Minibinder design against a Nocardia acyltransferase

A lone tryptophan stands on a helix at the binding site of Nocardia 1-acyl-sn-glycerol-3-phosphate acyltransferase, on a surface that mixes nonpolar patches with lysines and arginines. This enzyme was the target for a 67-residue minibinder. All structures and binding outcomes here came from prediction, and none was measured.

Target sequence: MKPPEVTLENYDAVYDYYRDHRQNLVKAKAAYWLLGRRFQPRVGFATGARKGLRDFISAGRPLLISINHLSEQDPYTVSAAARRSPLRPVIGHTRVLAKHEVFANPKMRNTLDMMGGLPVFRSKDHESNSVNAASERLIDTCAVVMARGDSIALFPEGTCNVVDHTRVLDLGGGIGHIVNRARELGADPVLVSLGLSYGPRPDPAAELSKADVHSASFYFGMPVAELPSQPADIMRVVRDELQAALDGAVAGY

Starting binder: MDEPNLLTEVLRGNVPVPDGIDPDLAAIIAALSALPPEDRDAFLRFLPGMSREESLAEFERDWRDDE

Predicted starting complex, target first:
Amino acid sequence: MKPPEVTLENYDAVYDYYRDHRQNLVKAKAAYWLLGRRFQPRVGFATGARKGLRDFISAGRPLLISINHLSEQDPYTVSAAARRSPLRPVIGHTRVLAKHEVFANPKMRNTLDMMGGLPVFRSKDHESNSVNAASERLIDTCAVVMARGDSIALFPEGTCNVVDHTRVLDLGGGIGHIVNRARELGADPVLVSLGLSYGPRPDPAAELSKADVHSASFYFGMPVAELPSQPADIMRVVRDELQAALDGAVAGY
Amino acid sequence: MDEPNLLTEVLRGNVPVPDGIDPDLAAIIAALSALPPEDRDAFLRFLPGMSREESLAEFERDWRDDE
């Protein structure tokens, strides 16, 4: 009913709320449409990927959308790319994992709720046992919404890459666990890998300029409809597919 | 009137912006009203009444036109 305070101590109430939260489709579609006009990213596709993505969306398969992470602005440029891709029908039906801290600001929380945000509590910021419990609730929430037909988008690197913008960082295991929990609930997710580049970065740690943010290059890899059974094997596919998509985004800049 | 129909009728000039409207919707209406009519029409075709197949066909038309 009323949104709970998004804190680790409150994680059960937070995930109960977001499990049942529904985006306002008019607001979500308008926001994504306006972002698409504002940023106008270049969007490329691996051979067959545009048709493959279109076909899986038409068939109603829930998507697990994996994106490399370069900037705090990425959620906005990714939203613009979604509008400029076959993802249009899933706008308003996609949940986006976001660090819990951004939910503390009321205006940012309103924007996140409009765009399908789901809070994540990270182990580097909190005690390990509490984070593990919240992570189990996050995985369950993702799986439940996927079984209901929503898609999930996330940055599996878990942080902005300040090391080498052309090389995917080590990934956490979250996608593997989400896929397996979703399968237990009868969902059959399709992995969609989306590479993002803002062009050459002499200093990978430097903040992106406004001009850089408006020159984003995105690249969709071929969707993967048949993922392995074991989480570790799933994560190897996720990493390899994300690196290939990132390579495409770099090449398309 | 539901939100998609309200937004459509307001942007067409058939209905005034209601008092007490959701501030997010008011901001959306203001942003869309500043656009050329063809852009507003493009947005209205994108609204939630569109099927998955119609939305995909709209994307393919836009993609082809941008080439």

In the starting model, binder L32, L35, F43 and F46 gathered around that tryptophan, W33, while binder D22 and D24 paired with target K27. The binder's fourth helix lay across a second patch, made up of target P86, P89 and several arginines. A script chose the mutations, and each design was built on and compared with the best so far, called the reference.

The predicted affinity conferred by F59→I/D66→N trailed that of the reference. Binder F59, in the fourth helix, had rested against target R50, R84, S85, P86 and R88, whereas binder D66 only grazed R84. The mutant could not be placed reliably on the target. A smaller, branched isoleucine probably filled the ring's space poorly, though the two mutations were not separated. Neither was kept.

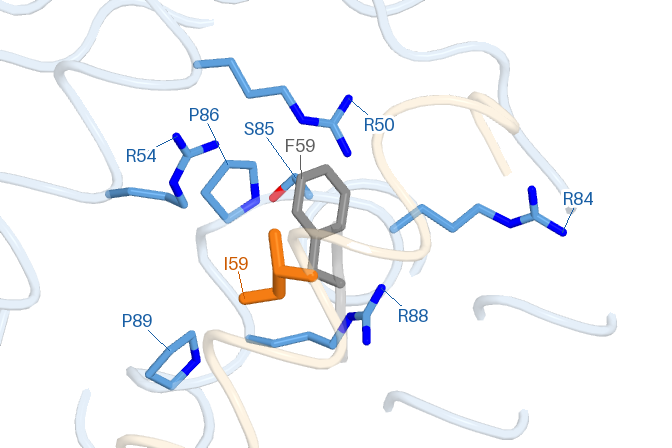
F59→I near target R50, P86 and R88, with the old side chain in gray, the new one in orange and target residues in blue. The close-ups each come from a single predicted structure, whose polar contacts are dashed; the text follows the consensus of the predictions, so the two can differ.

What P48→L did, basically, was boost predicted binding. The proline, in the binder's third helix, had touched target L25, V26 and K29, yet the leucine made no lasting contact. Instead, binder F46 reached target I91 and binder L47 met target V26. Removing the proline's backbone constraint may have let these neighbors settle better. This design became the reference.

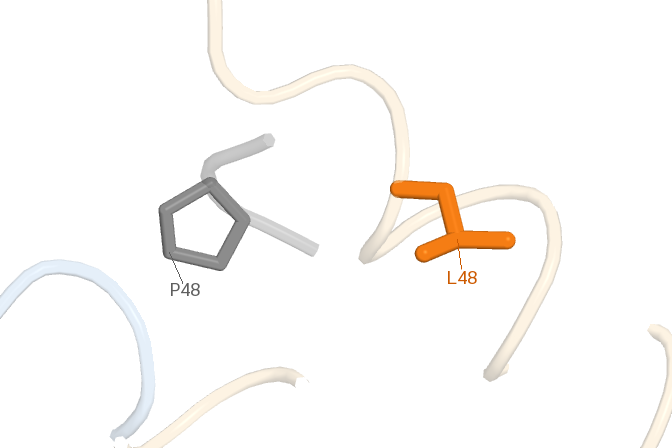
P48→L, with the old binder laid onto the new pose and no target residue near enough to draw.

G49→I/L56→R was evaluated for its effect on binding, and the prediction was strongly unfavorable. Binder G49, in a loop, had hydrogen-bonded through its backbone to target K29, and binder L56, in the fourth helix, had nestled among target R54, S58, P86 and P89. No trustworthy complex emerged. An arginine plausibly suited that snug, positively charged setting badly, although the loop mutation could have contributed. The reference stood.

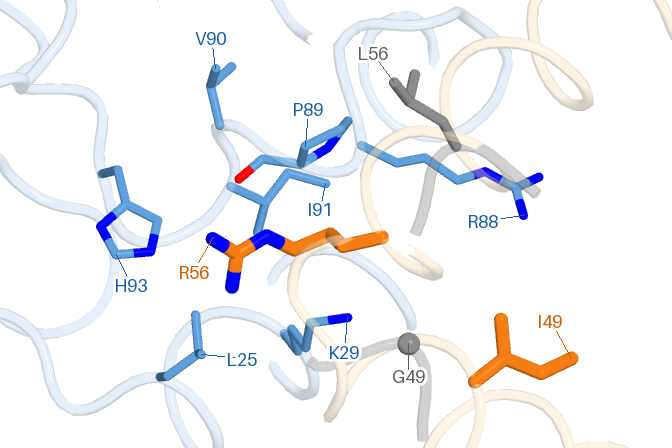
G49→I/L56→R laid onto the earlier pose, near target K29, R88, P89 and I91.

The D62→P variant, modelled with the target, was seemingly a far weaker binder and was dropped. Binder D62 had formed a salt bridge with target R88, and the mutant had no well-defined placement. Proline removed the charge and may also have distorted the fourth helix, since it lacks the backbone hydrogen that helices use for bonding.

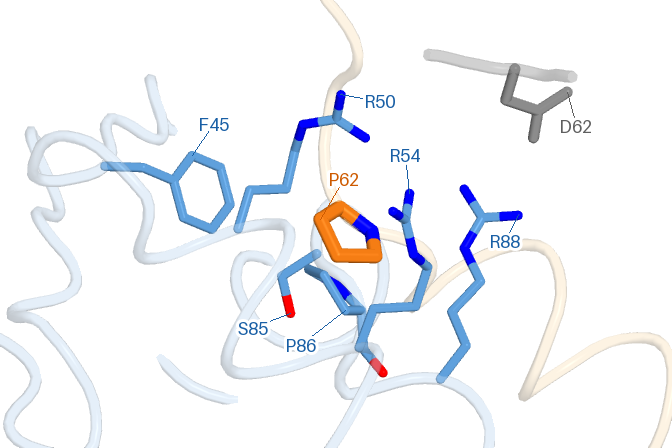
D62→P laid onto the earlier pose, with target R50, P86 and R88.

The computed affinity conferred by E3→L/L47→G roughly equalled that of the reference, which stayed in place. In the binder's first helix, L3 still touched target V26 but could not make the glutamate's hydrogen bond to target N24. Binder G47 only brushed target K29, where leucine had leaned on both V26 and K29. Binder D24 also lost target N110 and M114, and binder F46 lost its backbone bond to K29. The contacts did not explain why these losses cost so little.

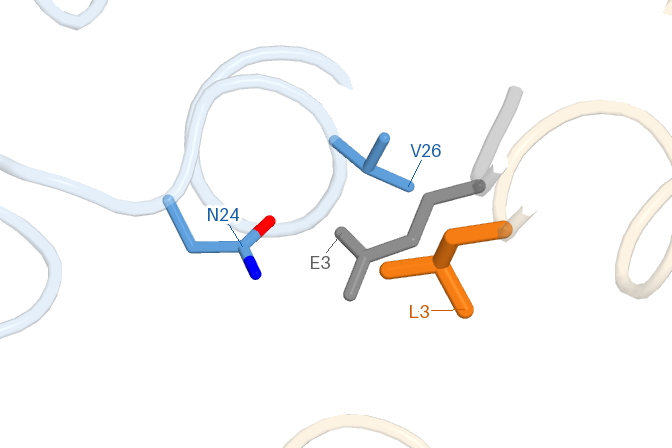
E3→L beside target N24 and V26.

What D22→A did was sharply reduce predicted binding. Binder D22, in the loop before the second helix, had made a salt bridge to target K27, and with alanine there the binder found no convincing position. As the only mutation, it suggested that this carboxylate mattered, whether by holding the lysine or by shaping the loop as well. The aspartate was retained.

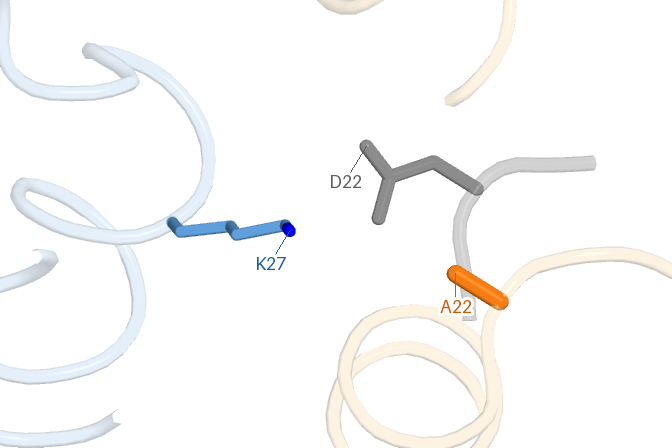
D22→A beside target K27.

D62→A was assessed for its effect on binding, and the computed call was strongly unfavorable. The bridge from the binder's fourth helix to target R88 was again removed, and the complex again became uncertain. Alanine sits comfortably in helices, so the missing charge was a likelier explanation than helix distortion for both results at this position. The reference was unchanged.

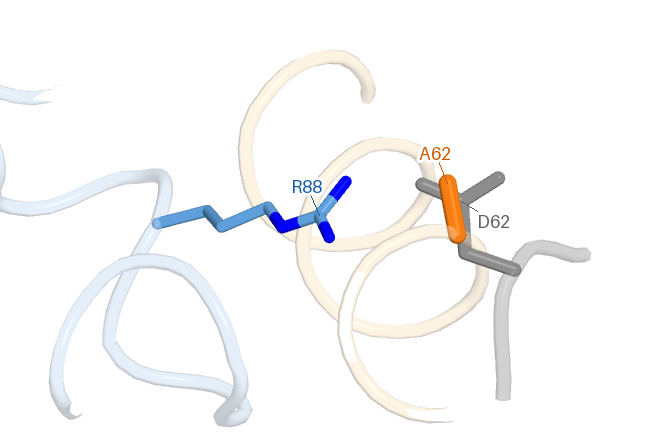
D62→A laid onto the earlier pose, next to target R88.

Modelled with the target, the R52→D/S55→T variant appeared to be a much weaker binder. In the fourth helix, binder R52 had hydrogen-bonded to the backbone of target I57 and lain along target I57, S58 and P89, while binder S55 also touched P89. The mutant gave no dependable pose and was discarded. Aspartate lacks arginine's reach and hydrogen-bond donors, and threonine adds a branch close to the backbone, so either could have been responsible.

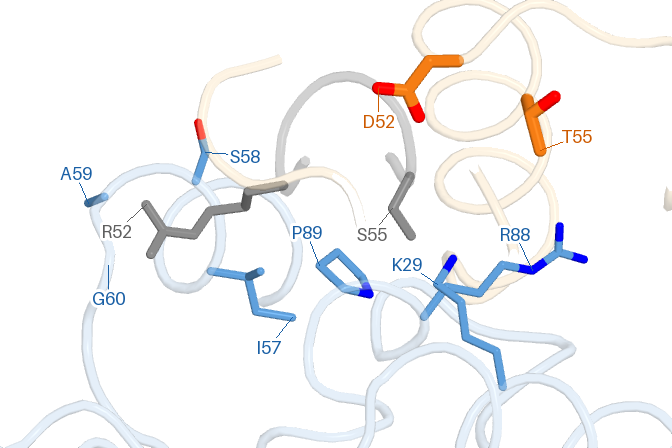
R52→D/S55→T laid onto the earlier pose, near target I57, S58 and P89.

The predicted affinity conferred by M50→T/D65→E far exceeded that of the reference. Binder M50, in the loop before the fourth helix, had lain against target L25 and K29, whereas threonine only skimmed K29. Binder position 65, in the fourth helix, had no stable contact before or after. Elsewhere, binder L47 gained a backbone hydrogen bond to target K29, and binder E58 a salt bridge to target R83. The loop and helix may have reseated, but neither mutation could be credited alone. Both were carried forward.

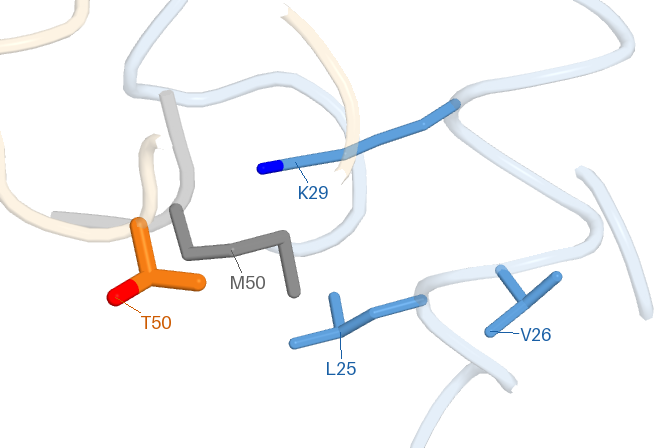
M50→T with target L25, V26 and K29.

What G49→I/S55→A did, in the model, was strengthen binding, and the pair joined the reference. Binder I49 kept the glycine's backbone bond to target K29. Binder A55 stayed on target P89 but gave up the serine's contact with target R88. With no contact gained, alanine's preference for helices or a less flexible loop were possible reasons. The result also pointed to L56→R as the likelier problem in the earlier design containing I49, although the loop had changed since.

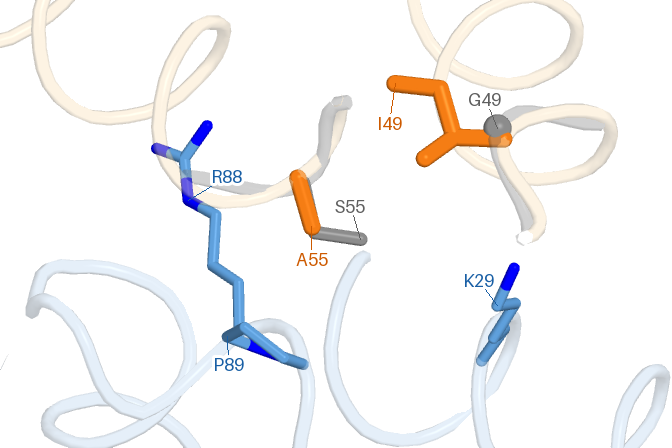
G49→I/S55→A with target K29, R88 and P89.

P4→K was evaluated for its effect on binding, and the prediction was favorable. The proline, in the binder's first helix, had sat against target V26, which the lysine scarcely reached, and binder L25 lost its contact with target K27. These changes did not account for the gain, and the new charge formed no salt bridge with the target. The mutation was carried forward.

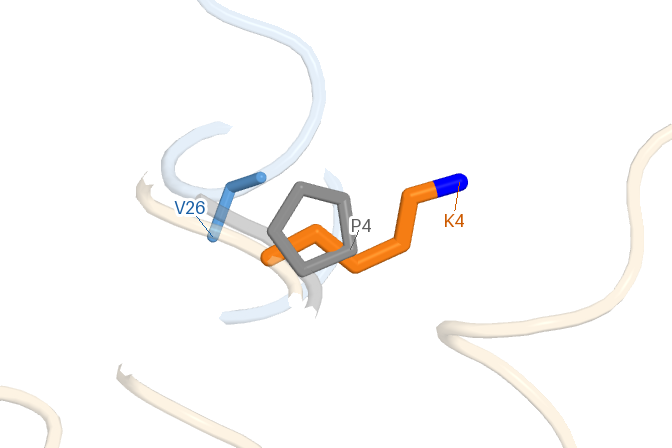
P4→K beside target V26.

The L35→A/L47→F variant, modelled in the complex, was seemingly a weaker binder and was not kept. Binder L35, in the loop after the second helix, had covered target W33 and R37, and alanine held neither. Binder F47 kept target V26 and the backbone bond to target K29 but no longer lay against that lysine. New contacts from binder E3, L25 and D39 to target V26, K27 and W33, respectively, apparently did not make up for the lost packing.

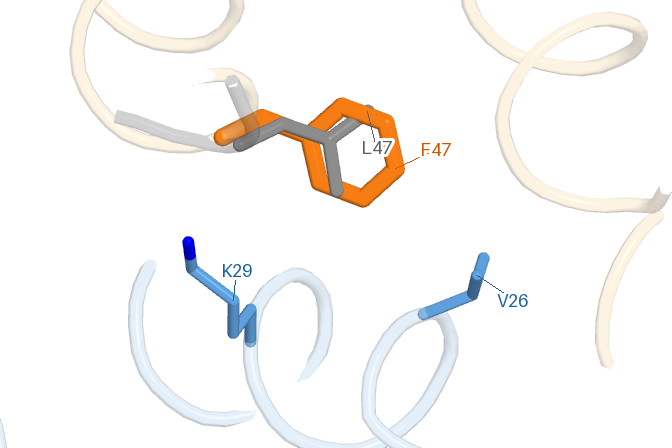
L47→F with target V26 and K29.

The expected affinity with L35→M/L56→S fell far below that of the reference, which was retained. Binder M35 held target W33 but not R37. Binder S56 only grazed target R54 and P89, leaving most of the leucine's seat empty, although binder F46 gained target R88. Together with the arginine tried earlier, this suggested that position 56 needed nonpolar bulk, but neither substitution was tested alone.

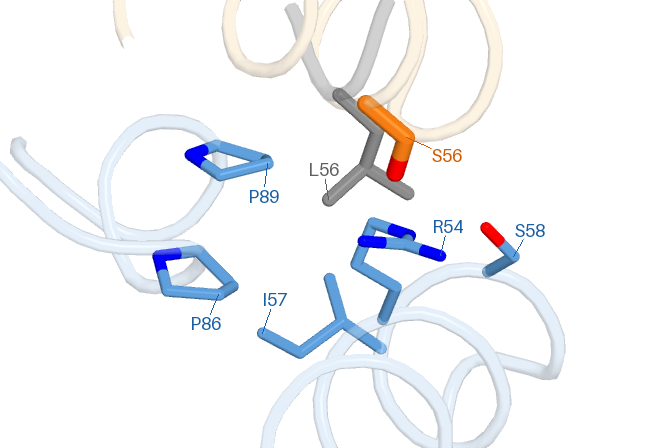
L56→S among target R54, S58, P86 and P89.

What L7→V/A42→L did, basically, was leave predicted binding as it was. In the first helix, binder V7 sat more firmly on target V26 than leucine had. In the third, binder L42 remained at the fringe of target W33, like the alanine before it. Binder A31 lost target L34, so a small gain and a small loss may have cancelled. The reference stayed.

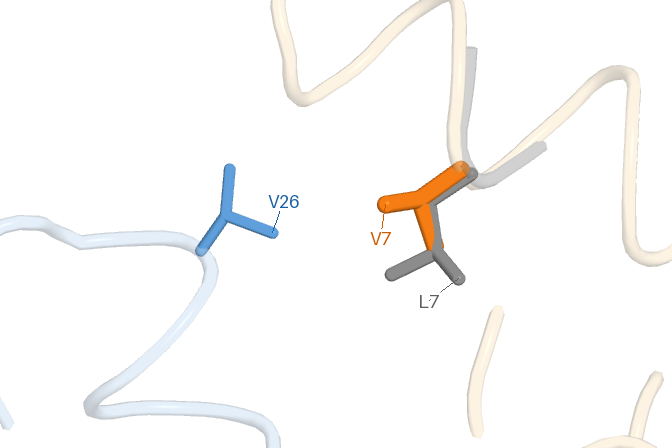
L7→V beside target V26.

For E3→R/D24→G, the computed call on binding was strongly unfavorable. Binder E3 had hydrogen-bonded to target N24. Binder D24, in the second helix, had bridged to target K27, hydrogen-bonded to target N110 and touched target M114. The mutant could not be positioned with any certainty and was set aside. Since an earlier design had tolerated leucine at position 3, losing D24 was the likelier cause, though an added positive charge may also have hurt.

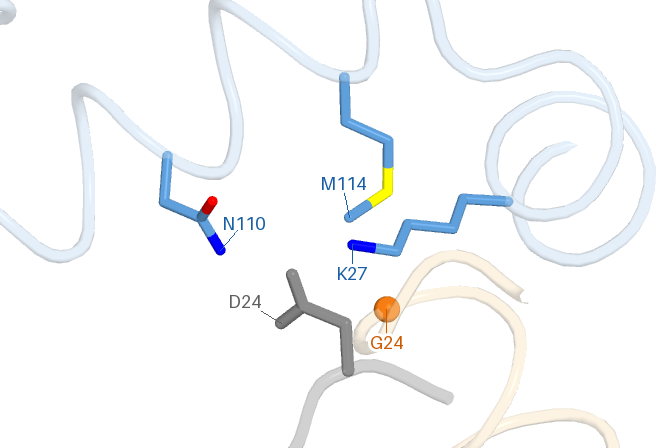
D24→G laid onto the earlier pose, with target K27, N110 and M114.

The modelled F59→Q/E60→Q variant looked like a far weaker binder and was rejected. Binder Q59 kept none of the phenylalanine's packing around target P86. Binder Q60 lost the glutamate's salt bridges to target R50 and R54 and only brushed target S58. The binder shifted, gaining contacts such as its I28 with target M114 while losing others, including its F46 backbone bond to target K29. Removing a ring and a charge together probably loosened the fourth helix from its patch.

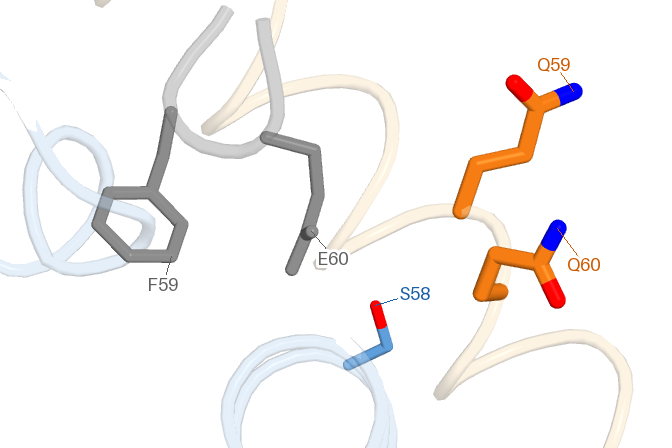
F59→Q/E60→Q near target S58, with the old binder laid onto the new pose.

The predicted affinity conferred by E53→H/F59→I trailed that of the reference by a wide margin, and neither mutation was kept. Binder E53, in the fourth helix, had hardly reached target S58, whereas binder F59 had been surrounded by target R50, R84, S85, P86 and R88. No reliable complex was obtained. Every design that replaced F59 fared worse, which implicated the ring, although each carried a second mutation.

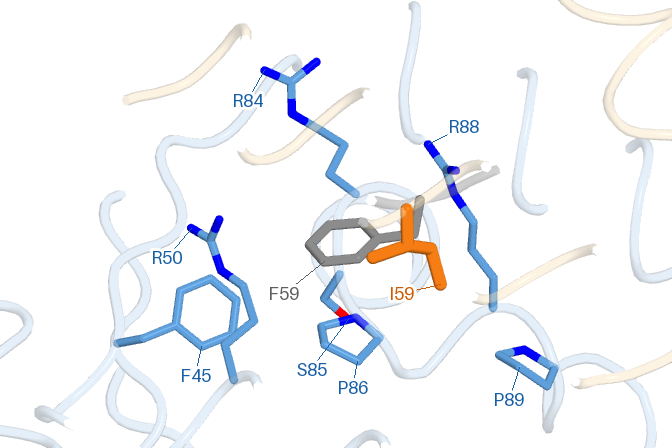
F59→I among target F45, R50, R84, P86 and R88.

The best design overall carried P4→K/P48→L/G49→I/M50→T/S55→A/D65→E. It was predicted to bind far better than the starting binder, and its interface was modelled with confidence.

Final binder: MDEKNLLTEVLRGNVPVPDGIDPDLAAIIAALSALPPEDRDAFLRFLLITSREEALAEFERDWREDE

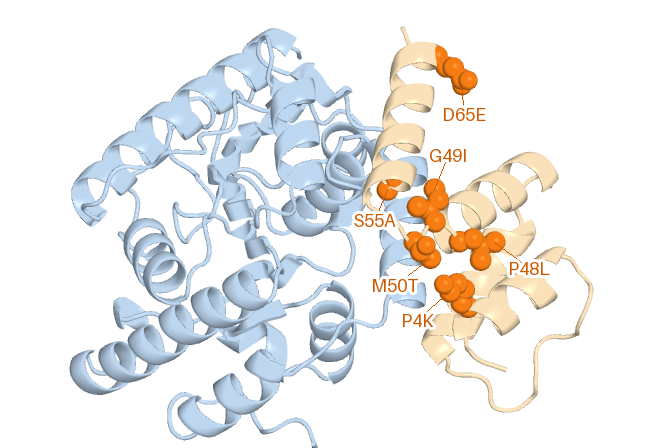
The whole final complex, with the target in pale blue, the binder in pale orange and side chains that differ from the start as orange spheres.

The predictions favored a binder that met this target's positive charges with acidic side chains. The clearest cases were binder D22 against target K27 and binder D62 against target R88, both isolated by single mutations. Paired mutations suggested the same for binder D24 and E60, while binder D39 and E58 made salt bridges that went untested. Among the charges, the models favored nonpolar bulk: an aromatic ring at binder position 59, leucine at 56 against target P86 and P89, and probably leucine at 35 over target W33 and R37. Binder L32, F43 and F46 completed the cover on that tryptophan but were never varied.

The predicted gains came from designs that left those anchors intact, mostly with mutations around the junction of the binder's third and fourth helices. There the backbone of binder F46, L47 and I49 ended up holding target K29, and the better designs had leucine at 48 and threonine at 50, even though both touched the target less than the residues they replaced. Lysine was likewise preferred to proline at binder position 4. The predictions argued against removing the anchoring acids, shrinking the nonpolar anchors or making them polar, and, less certainly, reversing the charge of binder R52.